Engineer: A lone histidine, next to a loop glycine, marks the site on our target, a cyclophilin-like domain-containing protein.

The target sequence is: MKIRIKDNSVRFRLTRSEVEEFGNTGHYASHTEFNGSKFGYALQVQDGISELQAGFTDNTITLYVPINLAEEWANTDKVGLANSYTLNSGKPLLLLLEKDFVCLDERSEDESDNYPNPKATIHE

The starting 66-residue minibinder is: GVTQEDIDQLMRLLRFLPELRAELAAAIRAGGPSSKQEIEQLKSRIRVVERRIVKTIEEILEKARQ

Backbone model:
Amino acid sequence: MKIRIKDNSVRFRLTRSEVEEFGNTGHYASHTEFNGSKFGYALQVQDGISELQAGFTDNTITLYVPINLAEEWANTDKVGLANSYTLNSGKPLLLLLEKDFVCLDERSEDESDNYPNPKATIHE
Amino acid sequence: GVTQEDIDQLMRLLRFLPELRAELAAAIRAGGPSSKQEIEQLKSRIRVVERRIVKTIEEILEKARQ
């Protein structure tokens, strides 16, 4: 499972088999191990919420997914879920949950400050 | 037709459900403020697994009629 932390945002990306496991069980977790600690990141279905939420406890970022949206996302062609969650401080936290597709880096992100793709061939 | 992979998936779900129910029972017995969120999350997971079991059985039965 992939996680991206950029500015005040968290994005989760799951492969086909990972989406299937999450859809079947309502949970999926991974970690990165360090000397003396682990960094966790997990998906968890949750009832009683209407959009993505997140928490950070026990060295684990958990993305909470509304049970209805989790079922729809896991069982259809829906690529992803995204919303901004307003923290208690008033600051927005951007949350994204996406299926991991093989692509040539054509995304909706602003790429104007990125290096040119060295494998892009426009004129041969 | 019904495959071994279909049966293995159903059996995995059927084995997983008692584990979740045991975790739920343990969280209820522990009590306290931190258990409340865990209880609700386990209930949500149990519901997902139960719905998936039913759907998996329906898919297997449909394949068996073909």

How do they meet?

Analyst: Mainly through binder helix 2, which lies across target residues N24 to H27, Q44 to D47, I67 and E71. All structures and binding effects here are computed, not measured. Each step is compared with the baseline, the best design so far.

Engineer: Does R12->Q in the binder leave binding intact?

Analyst: No, it impairs predicted binding. R12, on helix 1, forms a salt bridge with target E21, which neutral glutamine cannot replace. That may explain the loss, though the variant has no reliable placement.

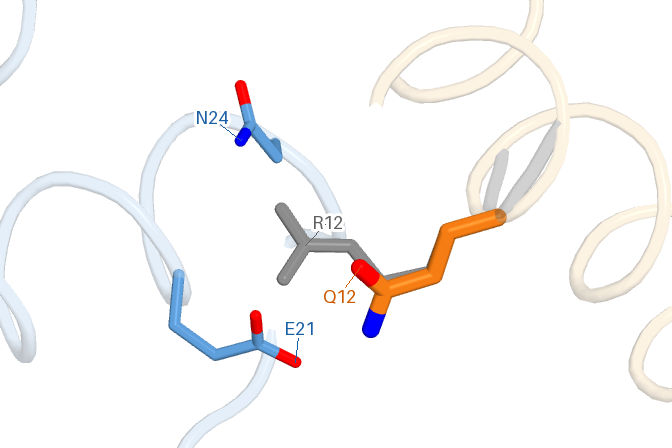
R12->Q overlaid on the earlier pose, with the old side chain gray, the new one orange, and target E21 and N24 blue. Here and below, any dashes link polar atoms that lie close in one sampled model; the text goes by what most predictions agree on, which may be fewer bonds.

Engineer: How does the R47->I variant bind compared with the baseline?

Analyst: It is predicted to bind far more tightly. This helix 2 position trades a salt bridge with target D47 for packing against target I67, suggesting that a compact hydrophobic contact is worth more here. Binder Q9, R45 and R51 also gain hydrogen bonds to target N24, the T25 backbone and N68, respectively, while binder V48 loses contact with T25. The change is kept.

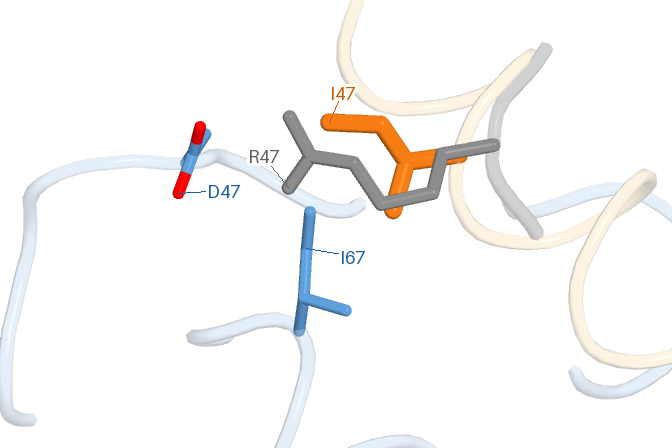
R47->I beside target D47 and I67.

Engineer: What happens to affinity with R45->Y?

Analyst: Predicted affinity falls sharply. R45, on helix 2, hydrogen-bonds to the target's T25 backbone and rests against G26, H27 and Q44. Tyrosine yields no dependable pose, perhaps because a rigid ring cannot mimic arginine's flexible reach.

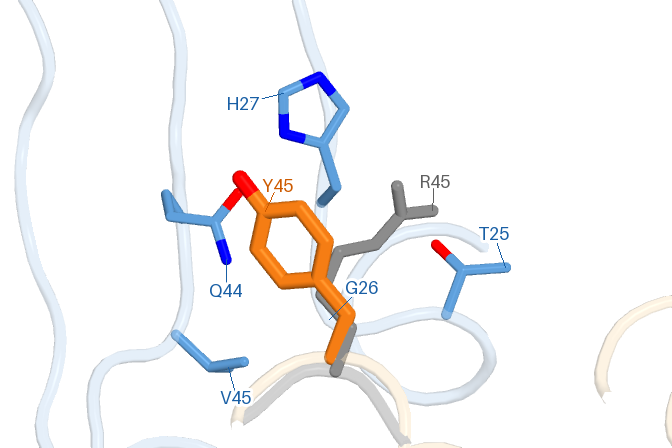
R45->Y overlaid on the earlier pose, near target T25, H27 and Q44.

Engineer: Does L13->S/R45->Y/I47->R/V49->T reduce the binder's hold?

Analyst: Yes, the predicted hold is greatly reduced. In the baseline, L13 grazes target N24, I47 meets target I67 and V49 meets target T25. The variant, which cannot be placed confidently, repeats the damaging tyrosine and undoes the helpful isoleucine, so the effects of the other two changes remain unknown.

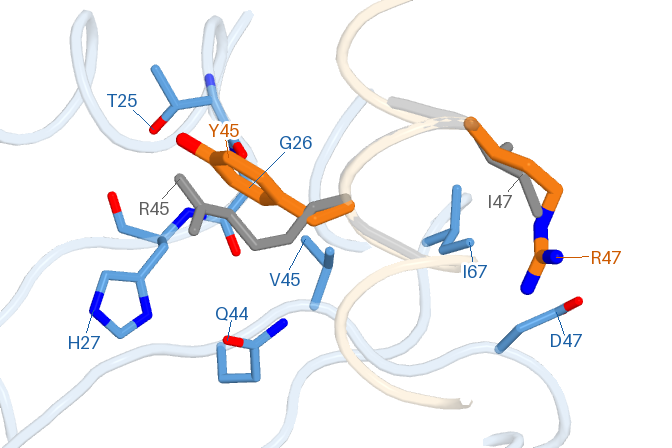
R45->Y/I47->R overlaid on the earlier pose, near target T25, H27, D47 and I67.

Engineer: Would R45->I be expected to raise or lower binding?

Analyst: Lower it, most likely, and by a lot. No clear pose emerges. Isoleucine is short and branched, and its side chain cannot donate arginine's hydrogen bond to target T25.

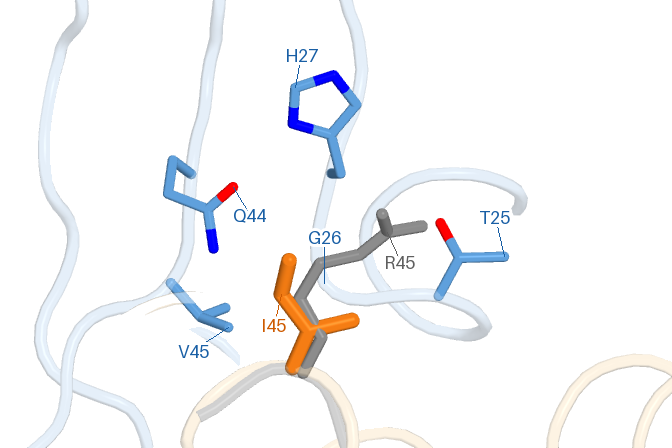
R45->I overlaid on the earlier pose, near target T25, H27 and Q44.

Engineer: Does R52->N leave binding intact?

Analyst: No, predicted binding suffers. R52, on helix 2, both packs against and hydrogen-bonds to target N24. Asparagine bonds to the target backbone at G23 and N24 instead, which may not make up for the longer chain's packing.

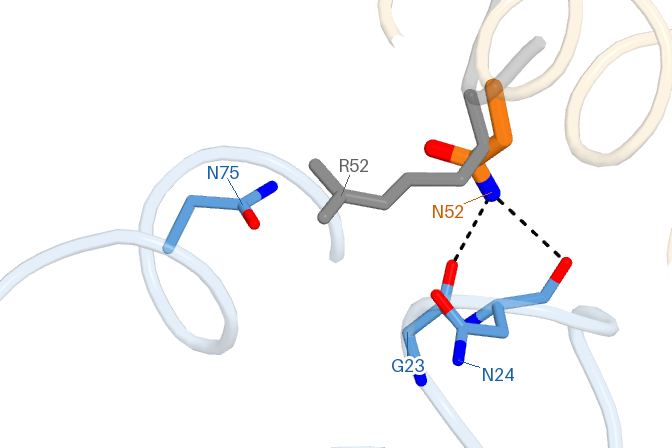
R52->N beside target G23, N24 and N75.

Engineer: How does Q9->L/S44->H/R45->S/R51->T compare with the baseline?

Analyst: It is predicted to bind far more weakly, and in a different pose. Binder residue 9 moves from target N24 to S84, residue 44 from the V45 to D47 stretch to V79 and F101, and residue 45 to E98. T51 loses arginine's links to target N68 and E71. No single change can be blamed.

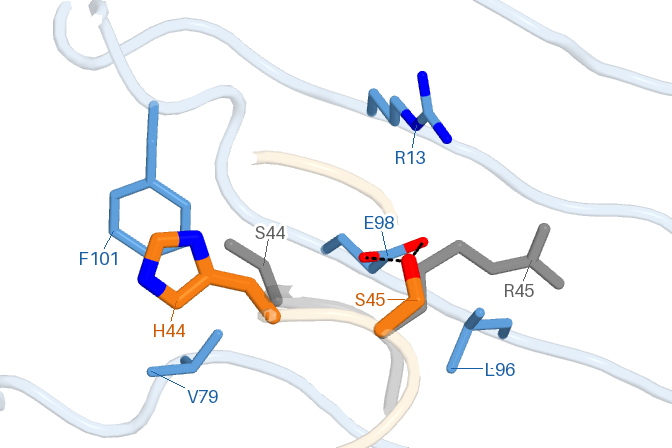
S44->H/R45->S with the old binder overlaid on the new pose, near target V79, E98 and F101.

Engineer: Describe the effect of I47->Y on affinity.

Analyst: Predicted affinity falls steeply. Tyrosine still touches target I67, but binder V48 trades I67 for target T25, and the hydrogen bonds from binder Q9 and R45 disappear. The larger ring probably disturbs how the helix sits.

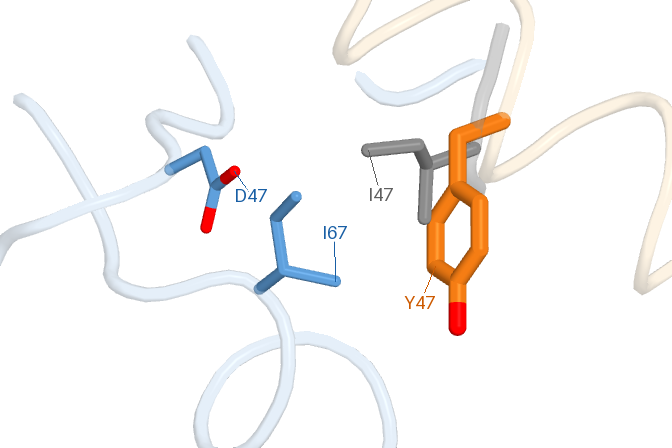
I47->Y beside target D47 and I67.

Engineer: Does R45->N loosen the hold?

Analyst: Yes, the modelled hold is much weaker, with no trustworthy pose. Asparagine can donate hydrogen bonds, but may be too short to span target T25, H27 and Q44 as arginine does.

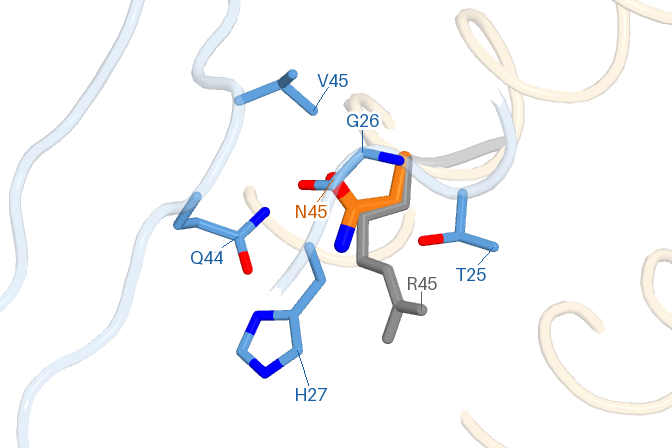
R45->N overlaid on the earlier pose, near target T25, H27 and Q44.

Engineer: Would Q9->A raise or lower binding?

Analyst: Neither; predicted binding stays about the same. Alanine gives up the hydrogen bond from helix 1 to target N24, so that bond appears dispensable. The baseline keeps Q9.

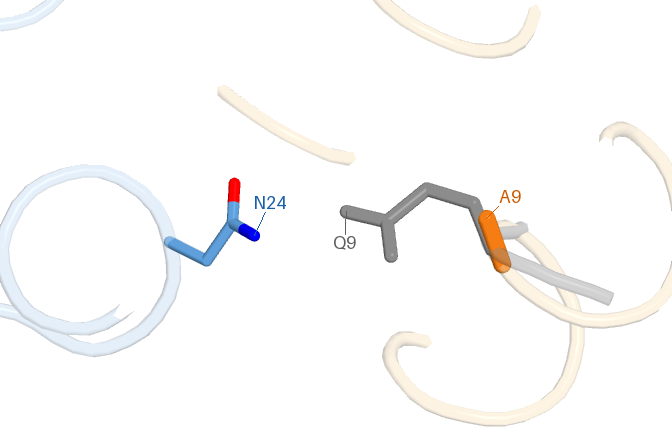
Q9->A beside target N24.

Engineer: Does binding survive Q9->L/Q41->P/R45->H/V48->G?

Analyst: No, predicted binding is badly impaired, and the binder's placement is uncertain. Besides replacing Q9 and R45, this alters Q41, which contacts target Q44, and V48, which covers target G26, V45 and I67. Proline and glycine may also destabilize helix 2, but the causes cannot be separated.

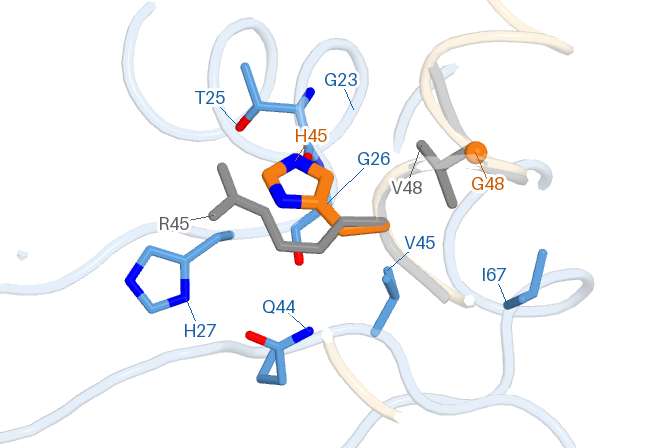
R45->H/V48->G overlaid on the earlier pose, near target G26, H27, V45 and I67.

Engineer: Describe how the V48->F variant binds.

Analyst: More tightly than the baseline, by prediction. Phenylalanine keeps target G26 and V45, gives up I67, and reaches G23, T25, A70 and E71. Glycines have no side chain, plausibly leaving room that the ring fills. Binder R51 picks up target I67 and binder S44 bonds to target Q46, although binder R45 leaves G26. F48 joins I47 in the baseline.

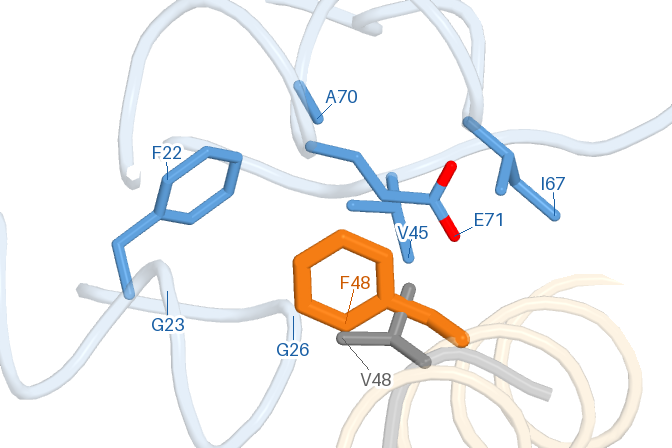
V48->F among target G23, G26, V45, A70 and E71.

Engineer: What does Q37->R/E40->S/Q41->E/R52->K do to affinity?

Analyst: Predicted affinity rises. Along helix 2, residue 37 swaps a hydrogen bond with target Y64 for packing against T57. S40 bonds to target Q46, which glutamate only brushed. E41 retains glutamine's contacts with target Q44 and Y64 and adds packing against Y64. K52 bonds to target N75, where arginine now made only glancing contact. All four changes carry forward, with their individual shares unresolved.

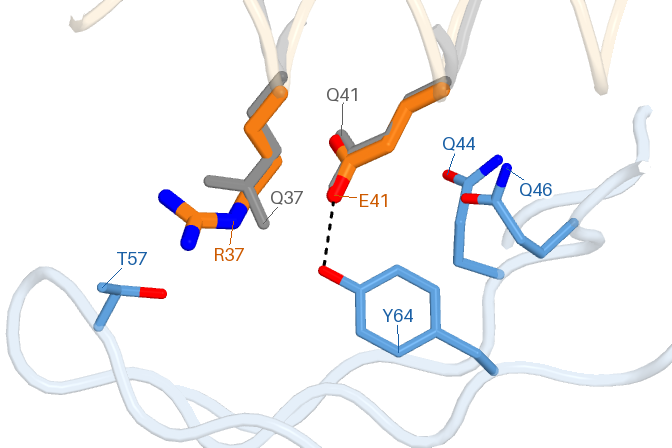
Q41->E/Q37->R beside target Q44, Q46, T57 and Y64.

Engineer: Does S40->Q reduce the hold?

Analyst: No, the predicted hold is essentially unaffected. Binder positions 40 and 44 both lose hydrogen bonds to target Q46, suggesting that these add little. S40 stays.

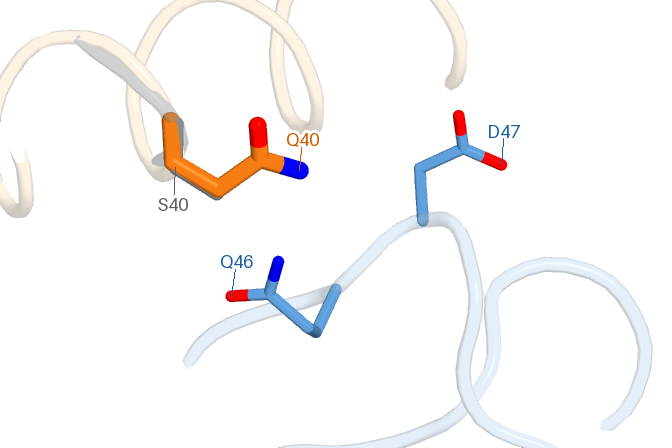
S40->Q beside target Q46 and D47.

Engineer: Should R37->A raise or lower binding?

Analyst: Neither; binding is expected to be about level. Alanine loses the contact with target T57, so arginine there seems unnecessary for the four-change gain. The baseline still keeps R37.

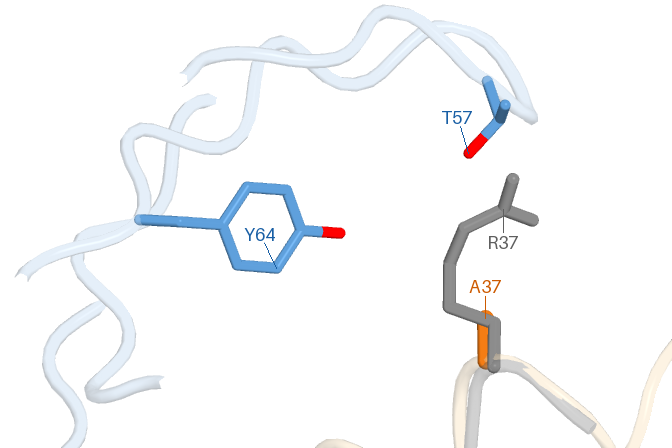
R37->A beside target T57 and Y64.

Engineer: Does R45->L leave binding intact?

Analyst: No, it weakens predicted binding. Leucine lies against target G26 and Q44 but loses H27 and the T25 backbone bond, while binder F48 loses target A70. The drop is milder than with earlier replacements here, but the baseline differs too, so leucine need not be the better substitute.

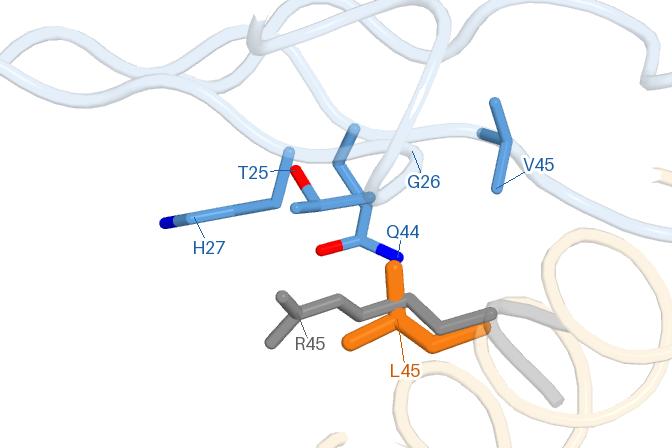
R45->L beside target T25, G26, H27 and Q44.

Engineer: How does Q9->T/S44->V/F48->H/K52->H bind relative to the baseline?

Analyst: Far more weakly, according to the prediction. T9 only skims target N24, and V44 keeps packing but lacks serine's hydrogen bonds. H48 bonds to the target's G23 backbone but loses A70 and E71, while H52 shifts from target N75 to N24. Binder R45 also loses its T25 bond, and binder E5 nears the like-charged target E20. A restored salt bridge from binder R12 to target E21 evidently does not compensate.

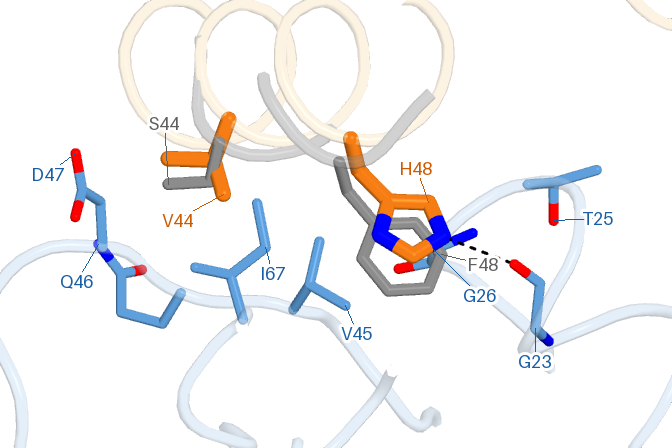
F48->H/S44->V near target G23, G26, V45, Q46 and D47.

Engineer: Describe the affinity change with F16->T/R37->V/I47->A/R51->Y.

Analyst: Predicted affinity falls a long way. T16 lets go of target T25, V37 leaves target T57, and A47 scarcely reaches target D47 and I67. Y51 lies against target I67, N68 and E71 without arginine's hydrogen bond or salt bridge. Binder R45 again loses its T25 bond. Lost packing and lost polar contacts may both contribute.

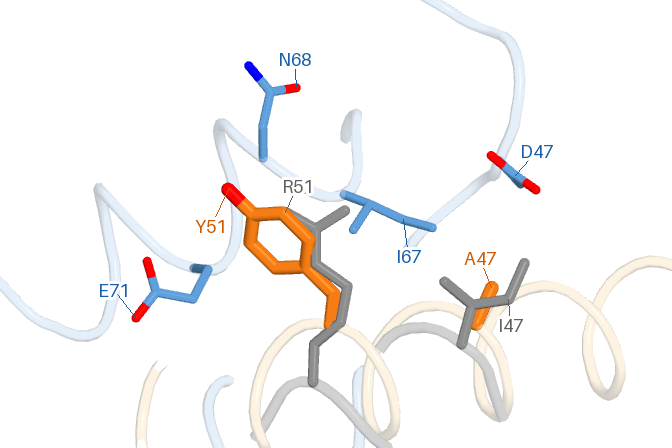
R51->Y/I47->A near target D47, I67, N68 and E71.

Engineer: Which design comes out best overall?

Analyst: The one carrying Q37->R/E40->S/Q41->E/R47->I/V48->F/R52->K. It has a confidently modelled interface and is predicted to bind far better than the start.

Its sequence is: GVTQEDIDQLMRLLRFLPELRAELAAAIRAGGPSSKREISELKSRIIFVERKIVKTIEEILEKARQ

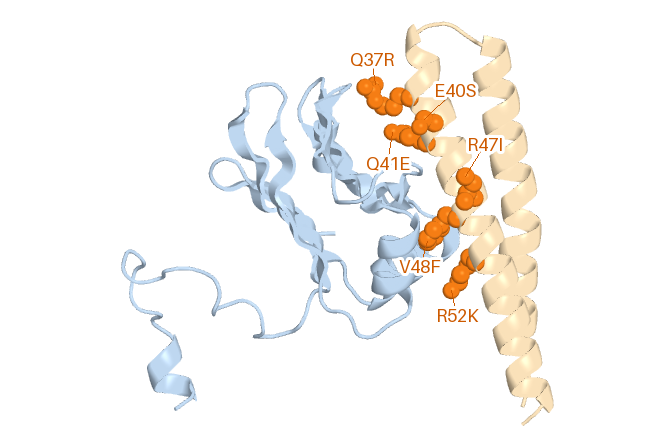
The final complex, with the target pale blue, the binder pale orange and side chains that differ from the start as orange spheres.

Engineer: What does this target want from a binder?

Analyst: The predictions favor an interface centered on binder helix 2: arginine at 45 reaching the target's T25 backbone, a compact hydrophobic isoleucine at 47 against target I67, and phenylalanine at 48 over target G23, G26 and A70. Serine at 44 and arginine at 51 supply polar contacts, though their value is tested only in combined changes. A long basic side chain appears to suit 52, and arginine beats glutamine at 12 in the starting design. Positions 9, 37 and 40 look more forgiving.

They disfavor replacing R45, putting tyrosine or arginine at 47, and shortening 52 to asparagine. Proline and glycine within helix 2 are also best avoided, mainly on general chemical grounds.